# Comparing minibinder variants against a Nudix hydrolase domain protein

The target is a Nudix hydrolase domain-containing protein from Bradyrhizobium.

Target sequence: MGKKQFAALPFRLDKSELRVMLITTRRKRRWSVPKGSPMRNREPHLTAALEAYEEAGLVGVVATRALGSFKHGKRKGDRKRTMNVAVFPMKVHGRERWWPEKGEREAIWVSPKTAARLVHKAQLRRLIARFAAQAVRDASSPLGR

Starting binder sequence: MSKILENLIAELKVLSEEYPQIKKSVEAIAAKFEEYKASGGDLGIFYDLIVLSSTTYAKVEEAQ

All structures and binding effects described here are computed predictions, not experimental measurements.

## Tyr47→Asn

Problem: Tyr47, in the binder's third helix, lies against target Leu50, Tyr53 and Glu54 and hydrogen-bonds to that glutamate. After Tyr47→Asn, does the binder hold the target more or less tightly?

Solution: Far less tightly, the prediction suggests, and the design has no reliable placement. Asparagine is probably too short to cover this target helix and reach Glu54. The starting binder remains the parent sequence, the best so far and the basis for each mutation.

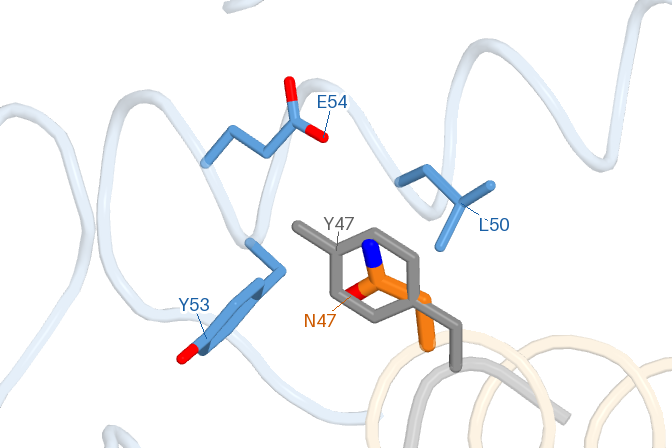
Binder Tyr47→Asn, with the old side chain gray, the new one orange, and target Leu50, Tyr53 and Glu54 blue. Each close-up shows one of several predicted models, with close polar atoms joined by dashes; the text goes by what most predictions agree on, which may be fewer bonds.

## Ser54→Lys

Problem: Binder Ser54, also in helix 3, hydrogen-bonds to the backbone of target Val62. How is Ser54→Lys expected to bind relative to the parent sequence?

Solution: Binding is likely much impaired, and the mutation is dropped. No dependable complex emerges, perhaps because a long, charged lysine cannot fit where serine approaches the target strand.

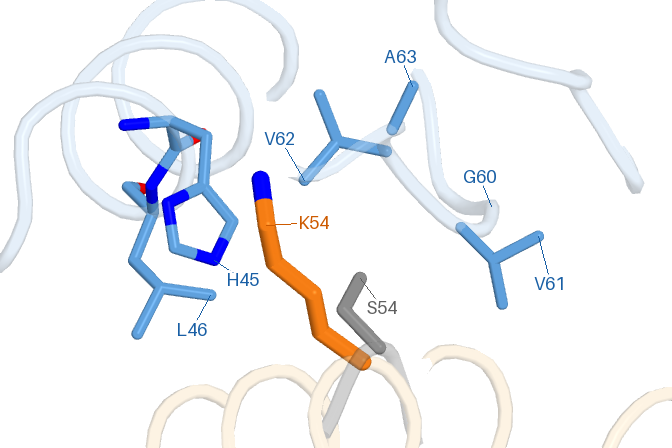
Ser54→Lys overlaid on the parent's pose, near target His45, Leu46 and Gly60 through Ala63.

## Pro20→Glu

Problem: Pro20, in binder helix 2, has no consistent contact with the target. Is binding lost with Pro20→Glu?

Solution: Yes, predicted binding declines steeply, and the binder's position becomes uncertain. Contacts do not explain this, though proline might help shape the binder's own fold. Pro20 stays.

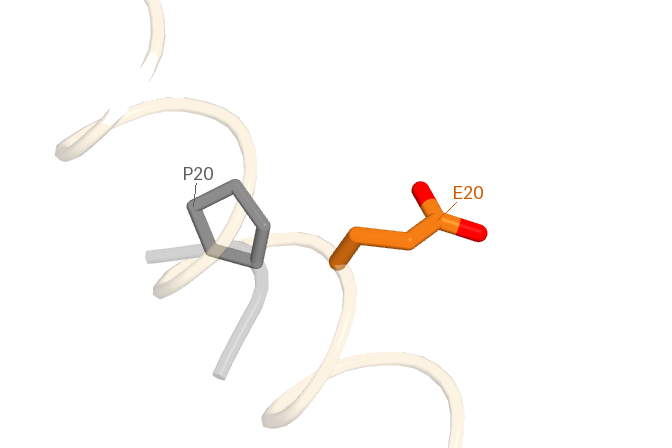
Pro20→Glu, with no target residue near enough to show.

## Leu5→Met

Problem: Leu5, in binder helix 1, only grazes target Val59. Does Leu5→Met make binding stronger or weaker?

Solution: Much stronger, according to the model. Methionine brushes target Val59 and Glu96. Elsewhere, binder Ile50 gains contact with target Ala49, while binder Glu11 loses its salt bridge to target Lys91. These small shifts hardly explain so large a gain, although a flexible methionine may let the helices settle better. This design becomes the parent sequence.

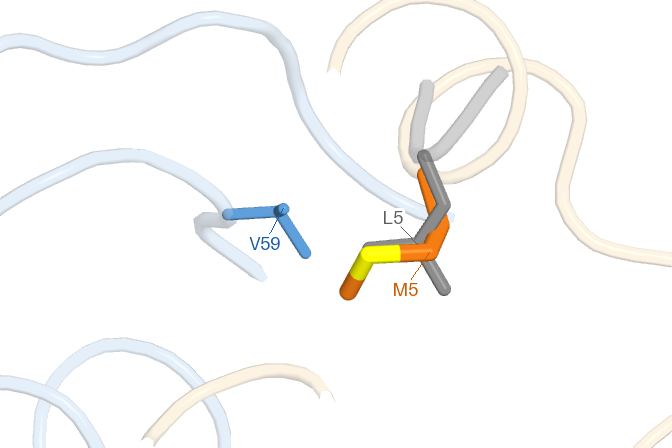
Leu5→Met beside target Val59.

## Phe46→Lys

Problem: Phe46, in binder helix 3, nestles against target Tyr53, Val59 and Glu96. What is the expected effect of Phe46→Lys?

Solution: Binding is likely far weaker than the parent's. Lysine still meets target Tyr53 and forms a salt bridge with Glu96, but loses Val59. The charge pair apparently cannot replace an aromatic ring covering this largely nonpolar patch, so Phe46 is kept.

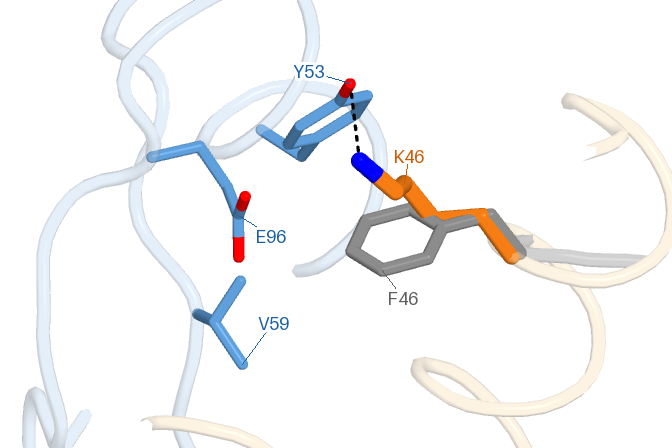
Phe46→Lys among target Tyr53, Val59 and Glu96.

## Glu17→Ala, Tyr47→Lys and Val51→Pro

Problem: Binder Glu17, in helix 1, makes no lasting target contact. In helix 3, Tyr47 engages target Leu50, Tyr53 and Glu54, and binder Val51 touches target Leu50. Is binding lost with Glu17→Ala, Tyr47→Lys and Val51→Pro together?

Solution: Yes, modelled binding falls sharply, with no trustworthy bound arrangement. Proline is a plausible cause because it interrupts a helix's backbone hydrogen bonds, but this design cannot separate the three effects. The parent sequence is unchanged.

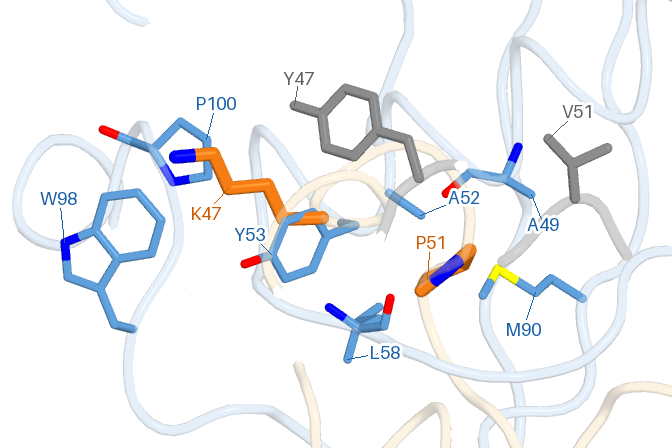
Tyr47→Lys and Val51→Pro overlaid on the parent's pose, with target residues including Ala49, Tyr53 and Trp98.

## Leu8→Ile

Problem: Leu8, in binder helix 1, rests on target His93. After Leu8→Ile, does the binder attach more or less firmly?

Solution: Apparently neither; predicted binding looks about the same. Isoleucine keeps the His93 contact, suggesting that either similarly sized hydrophobic residue serves. Binder Tyr57 gains a hydrogen bond to that histidine, while binder Ile50 loses target Ala49 and binder Ser54 loses its bond to target Val62. The parent sequence keeps leucine.

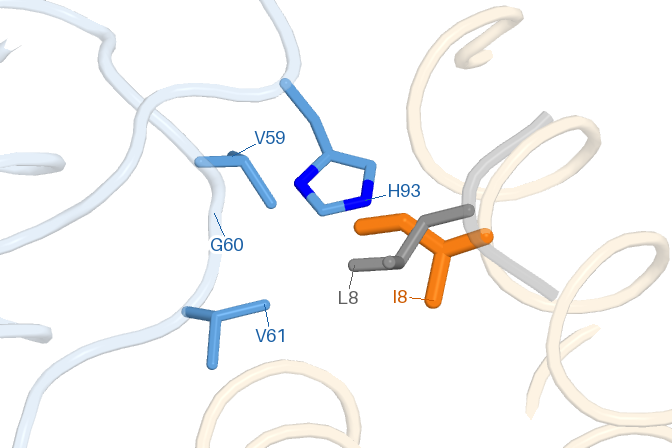
Leu8→Ile near target Val59, Gly60, Val61 and His93.

## Glu61→Asn

Problem: Glu61, near the end of binder helix 3, forms a salt bridge with target Arg145. How should Glu61→Asn compare with the parent sequence?

Solution: Binding is expected to be comparable. Asparagine gives up the salt bridge and only skims target Leu143, so this charge pair at the target's tail probably contributes little. The mutation is not carried forward.

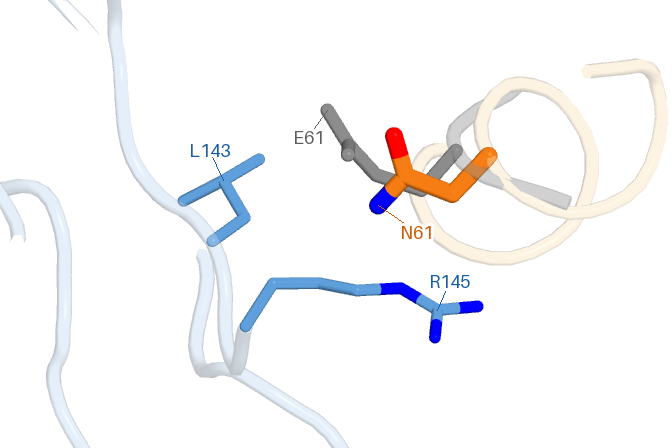
Glu61→Asn near target Leu143 and Arg145.

## Leu8→Ala

Problem: Binder Leu8 supplies helix 1 with a nonpolar contact to target His93. Does binding suffer with Leu8→Ala?

Solution: Yes, computed binding drops greatly, and the model cannot place the binder with confidence. Since isoleucine is tolerated, the likely requirement is enough hydrophobic bulk to fill the space beside His93, which alanine's methyl group lacks. The design is set aside.

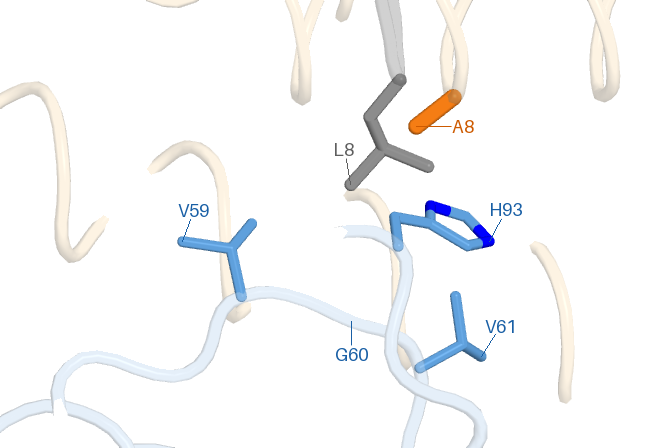
Leu8→Ala facing target His93 and Val59 through Val61.

## Met1→Ala

Problem: Met1, on the binder's opening loop, has no persistent target partner. Does Met1→Ala tighten or loosen binding?

Solution: Neither, it seems; the prediction is essentially unchanged. Alanine likewise makes no regular contact, as might be expected of a chain end outside the interface. The parent sequence retains Met1.

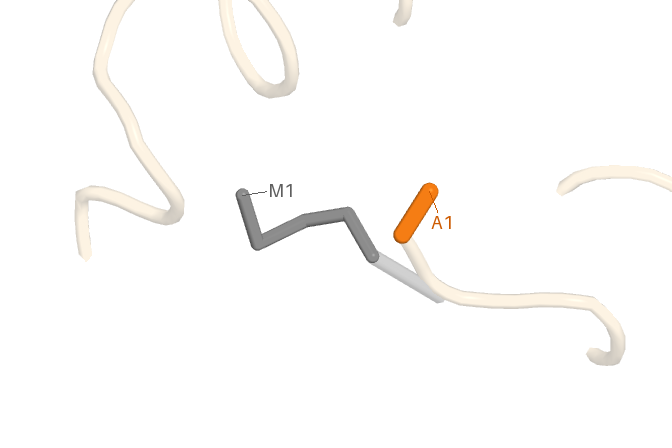
Met1→Ala, with no target residue close enough to draw.

## Ala58→Asn

Problem: Ala58, in binder helix 3, lightly touches target Thr64. What binding outcome is expected from Ala58→Asn?

Solution: Likely an improvement over the parent. Asparagine sits against Thr64 and hydrogen-bonds to the backbone of target Val62. Its amide plausibly helps by reaching a strand backbone that alanine's side chain cannot bond to.

Elsewhere, binder Lys3 and Met5 gain backbone hydrogen bonds to target Glu96 as binder Ser2 loses its bond there. Binder Ile4 gains contact with target Arg95, and binder Leu43 eases away from target Tyr53. This design is the new parent sequence.

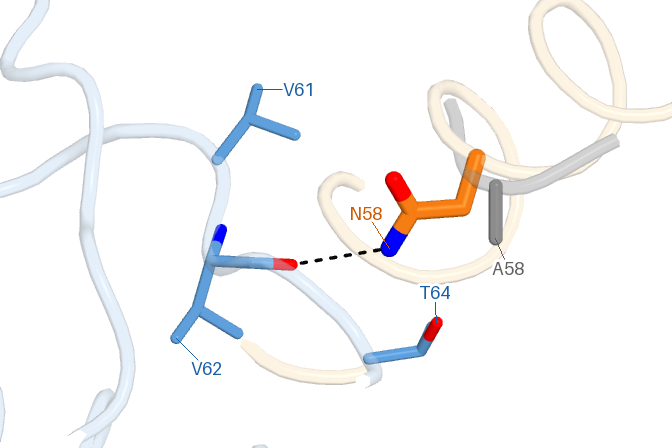
Ala58→Asn beside target Val61, Val62 and Thr64.

## Leu43→Tyr

Problem: Leu43, in binder helix 3, makes only glancing contact with target Tyr53, Trp98 and Pro100. Is binding weakened by Leu43→Tyr?

Solution: Yes, predicted binding declines, even though tyrosine presses more fully against Tyr53 and Pro100. Binder Lys3 and Met5 lose their backbone bonds to target Glu96, binder Ser2 regains its bond, and binder Ile4 loses target Arg95. The larger ring may shift the binder at a cost to its overall fit. Leu43 stays.

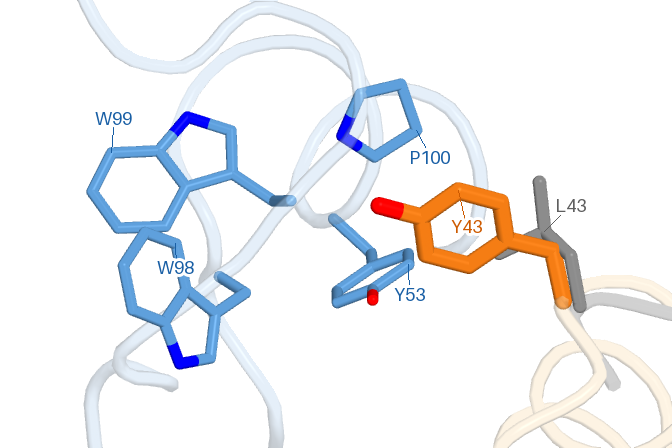
Leu43→Tyr near target Tyr53, Trp98, Trp99 and Pro100.

## Ile4→Tyr, Leu8→Trp and Val51→Trp

Problem: Ile4, in binder helix 1, fits against target Val59 and His93 through Glu96, with a backbone hydrogen bond to Glu96. Binder Leu8 meets target His93, and binder Val51 meets target Arg42, Leu46 and Leu50. After Ile4→Tyr, Leu8→Trp and Val51→Trp, is binding stronger or weaker?

Solution: Far weaker in the prediction, with no convincing placement. Three large aromatic side chains probably overcrowd the interface, though none can be blamed individually. All three are discarded.

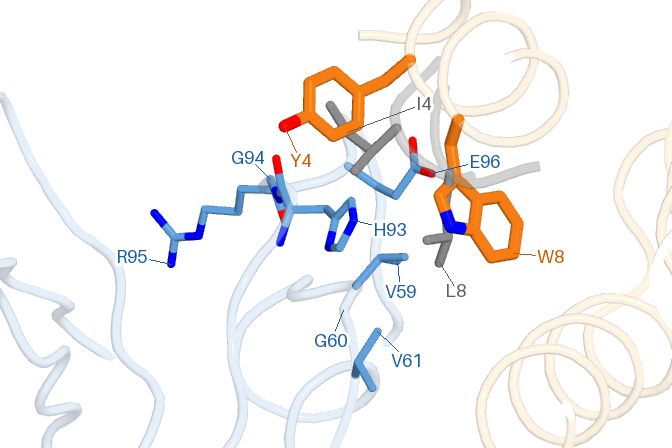
Ile4→Tyr and Leu8→Trp overlaid on the parent's pose, near target Val59 through Val61 and His93 through Glu96.

## Ile4→Val, Leu8→Ile and Tyr47→Lys

Problem: Binder Ile4 contacts target Val59 and His93 through Glu96, and binder Leu8 shares His93. Binder Tyr47 covers target Leu50, Tyr53 and Glu54, hydrogen-bonding to the last. How are Ile4→Val, Leu8→Ile and Tyr47→Lys together expected to compare with the parent?

Solution: Predicted binding improves, and this design becomes the parent sequence. Valine keeps target Val59, His93 and Gly94 but releases Arg95 and Glu96, while isoleucine holds His93. Lysine lies along target Leu50 and Glu54, forming a salt bridge with the latter.

Binder Ser2 replaces Lys3 and Met5 in bonding to target Glu96. Binder Leu43 regains target Tyr53, and binder Ile50 loses target Ala49.

Unlike asparagine at position 47, lysine may be long enough both to cover the target's leucine and to reach its glutamate. That casts more suspicion on Val51→Pro in the earlier Lys47 design, but no single mutation can be credited here.

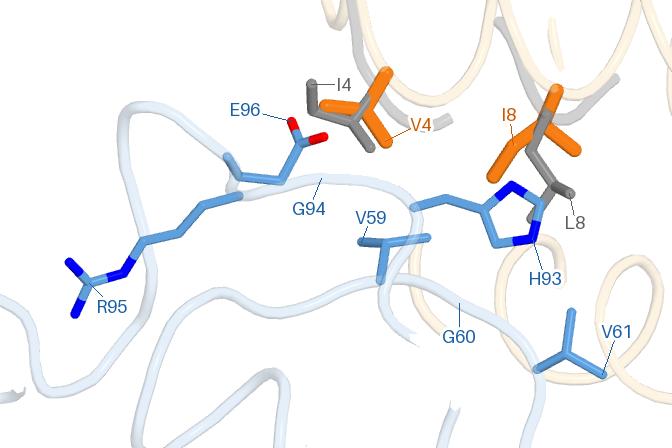
Ile4→Val and Leu8→Ile against target Val59 through Val61 and His93 through Glu96.

## Val51→Tyr

Problem: Binder Val51 sits against Leu46 and Leu50 on the target helix. Does Val51→Tyr cost any binding?

Solution: Yes, modelled binding declines. Tyrosine contacts target Arg42 and Leu46 but leaves Leu50. Binder Ser54 switches its hydrogen bond from the backbone of target Val62 to that of Gly60, and binder Asn58 gains one to target His45. The bulky ring seems to nudge helix 3 out of position, so valine is retained.

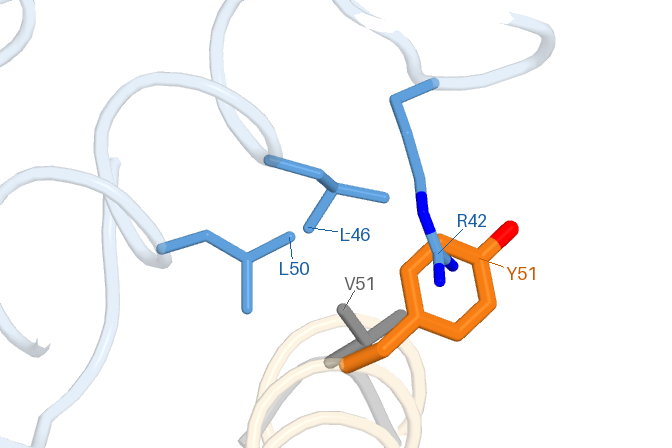
Val51→Tyr beside target Arg42, Leu46 and Leu50.

## Phe46→Asn, Ser54→Trp and Glu61→Val

Problem: Binder Phe46 covers target Tyr53, Val59 and Glu96, binder Ser54 bonds to the target's Val62 backbone, and binder Glu61 now just brushes target Val61. With Phe46→Asn, Ser54→Trp and Glu61→Val, does the binder hold on more or less tightly?

Solution: Much less tightly, the model suggests, and the bound arrangement is uncertain. Removing the ring at 46 and crowding position 54 both echo earlier losses, though their shares cannot be separated. The parent sequence stands.

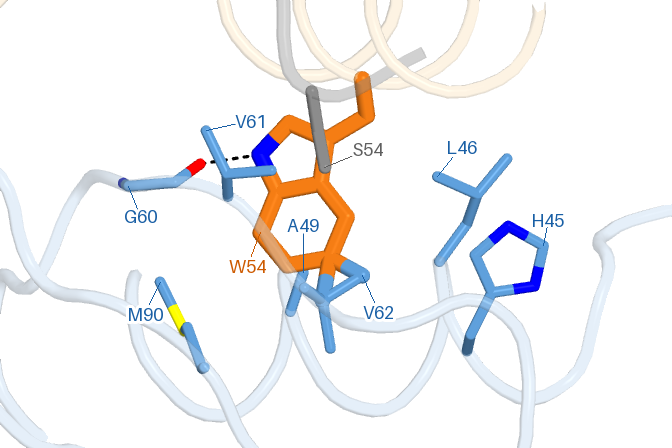
Ser54→Trp among target residues including His45, Leu46, Ala49 and Val62.

## Glu61→Ile

Problem: Binder Glu61 has only marginal contact with target Val61. What is expected of Glu61→Ile relative to the parent sequence?

Solution: Predicted binding is comparable. Isoleucine makes the same faint contact. Together with the asparagine result, this suggests a peripheral position with little chemical preference. The mutation is not adopted.

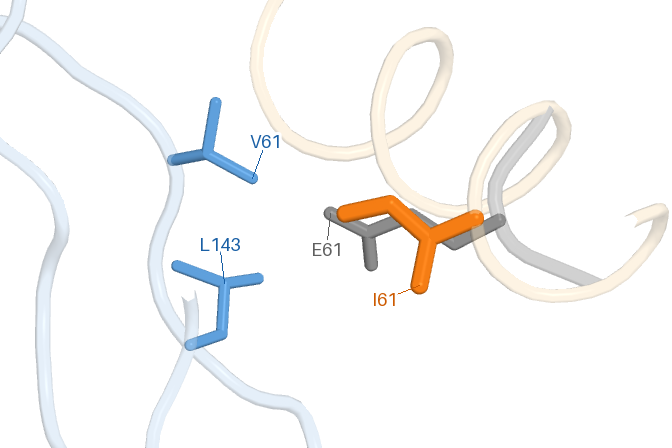
Glu61→Ile near target Val61 and Leu143.

## The design with Ile4→Val, Leu5→Met, Leu8→Ile, Tyr47→Lys and Ala58→Asn

The highest-ranked design in the series carries these five mutations. It is predicted to bind far better than the starting binder, with a confidently modelled interface.

Final binder sequence: MSKVMENIIAELKVLSEEYPQIKKSVEAIAAKFEEYKASGGDLGIFKDLIVLSSTTYNKVEEAQ

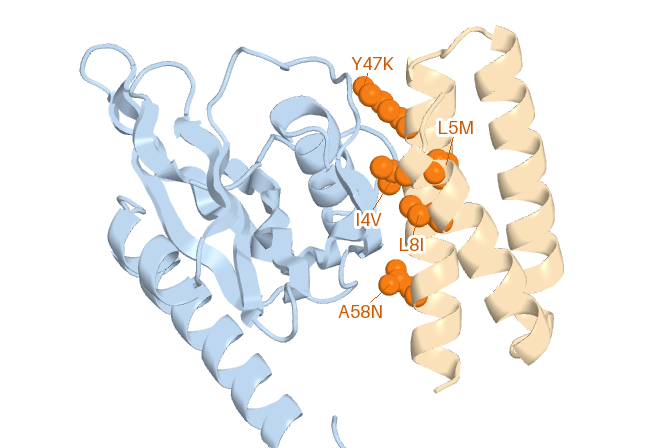
The final complex, with the target pale blue, the binder pale orange and side chains that differ from the start as orange spheres.

## What this target wants from a binder

The predictions favor a closely fitted hydrophobic center on binder helix 3. That means an aromatic Phe46 over target Tyr53 and Val59, binder Ile50 against target Leu50, Tyr53 and Val59, and a compact binder Val51 against target Leu46 and Leu50. On helix 1, they favor valine or isoleucine at 4 and leucine or isoleucine at 8, both facing target His93, with methionine at 5.

Around this center, the favored polar residues are a small Ser54 and an Asn58, both bonding to the backbone of target Val62. Binder position 47 suits a long side chain with a polar tip, tyrosine or lysine, spanning target Leu50 and Glu54. Binder Asp48 also pairs with target Arg42, though no mutation tests its value.

Binder positions 1 and 61 appear tolerant. The predictions argue against shrinking position 8 to alanine or 47 to asparagine, trading Phe46 for a polar residue, and adding bulk at 43, 51 or 54. They also favor keeping Pro20 and, less certainly, keeping proline out of helix 3.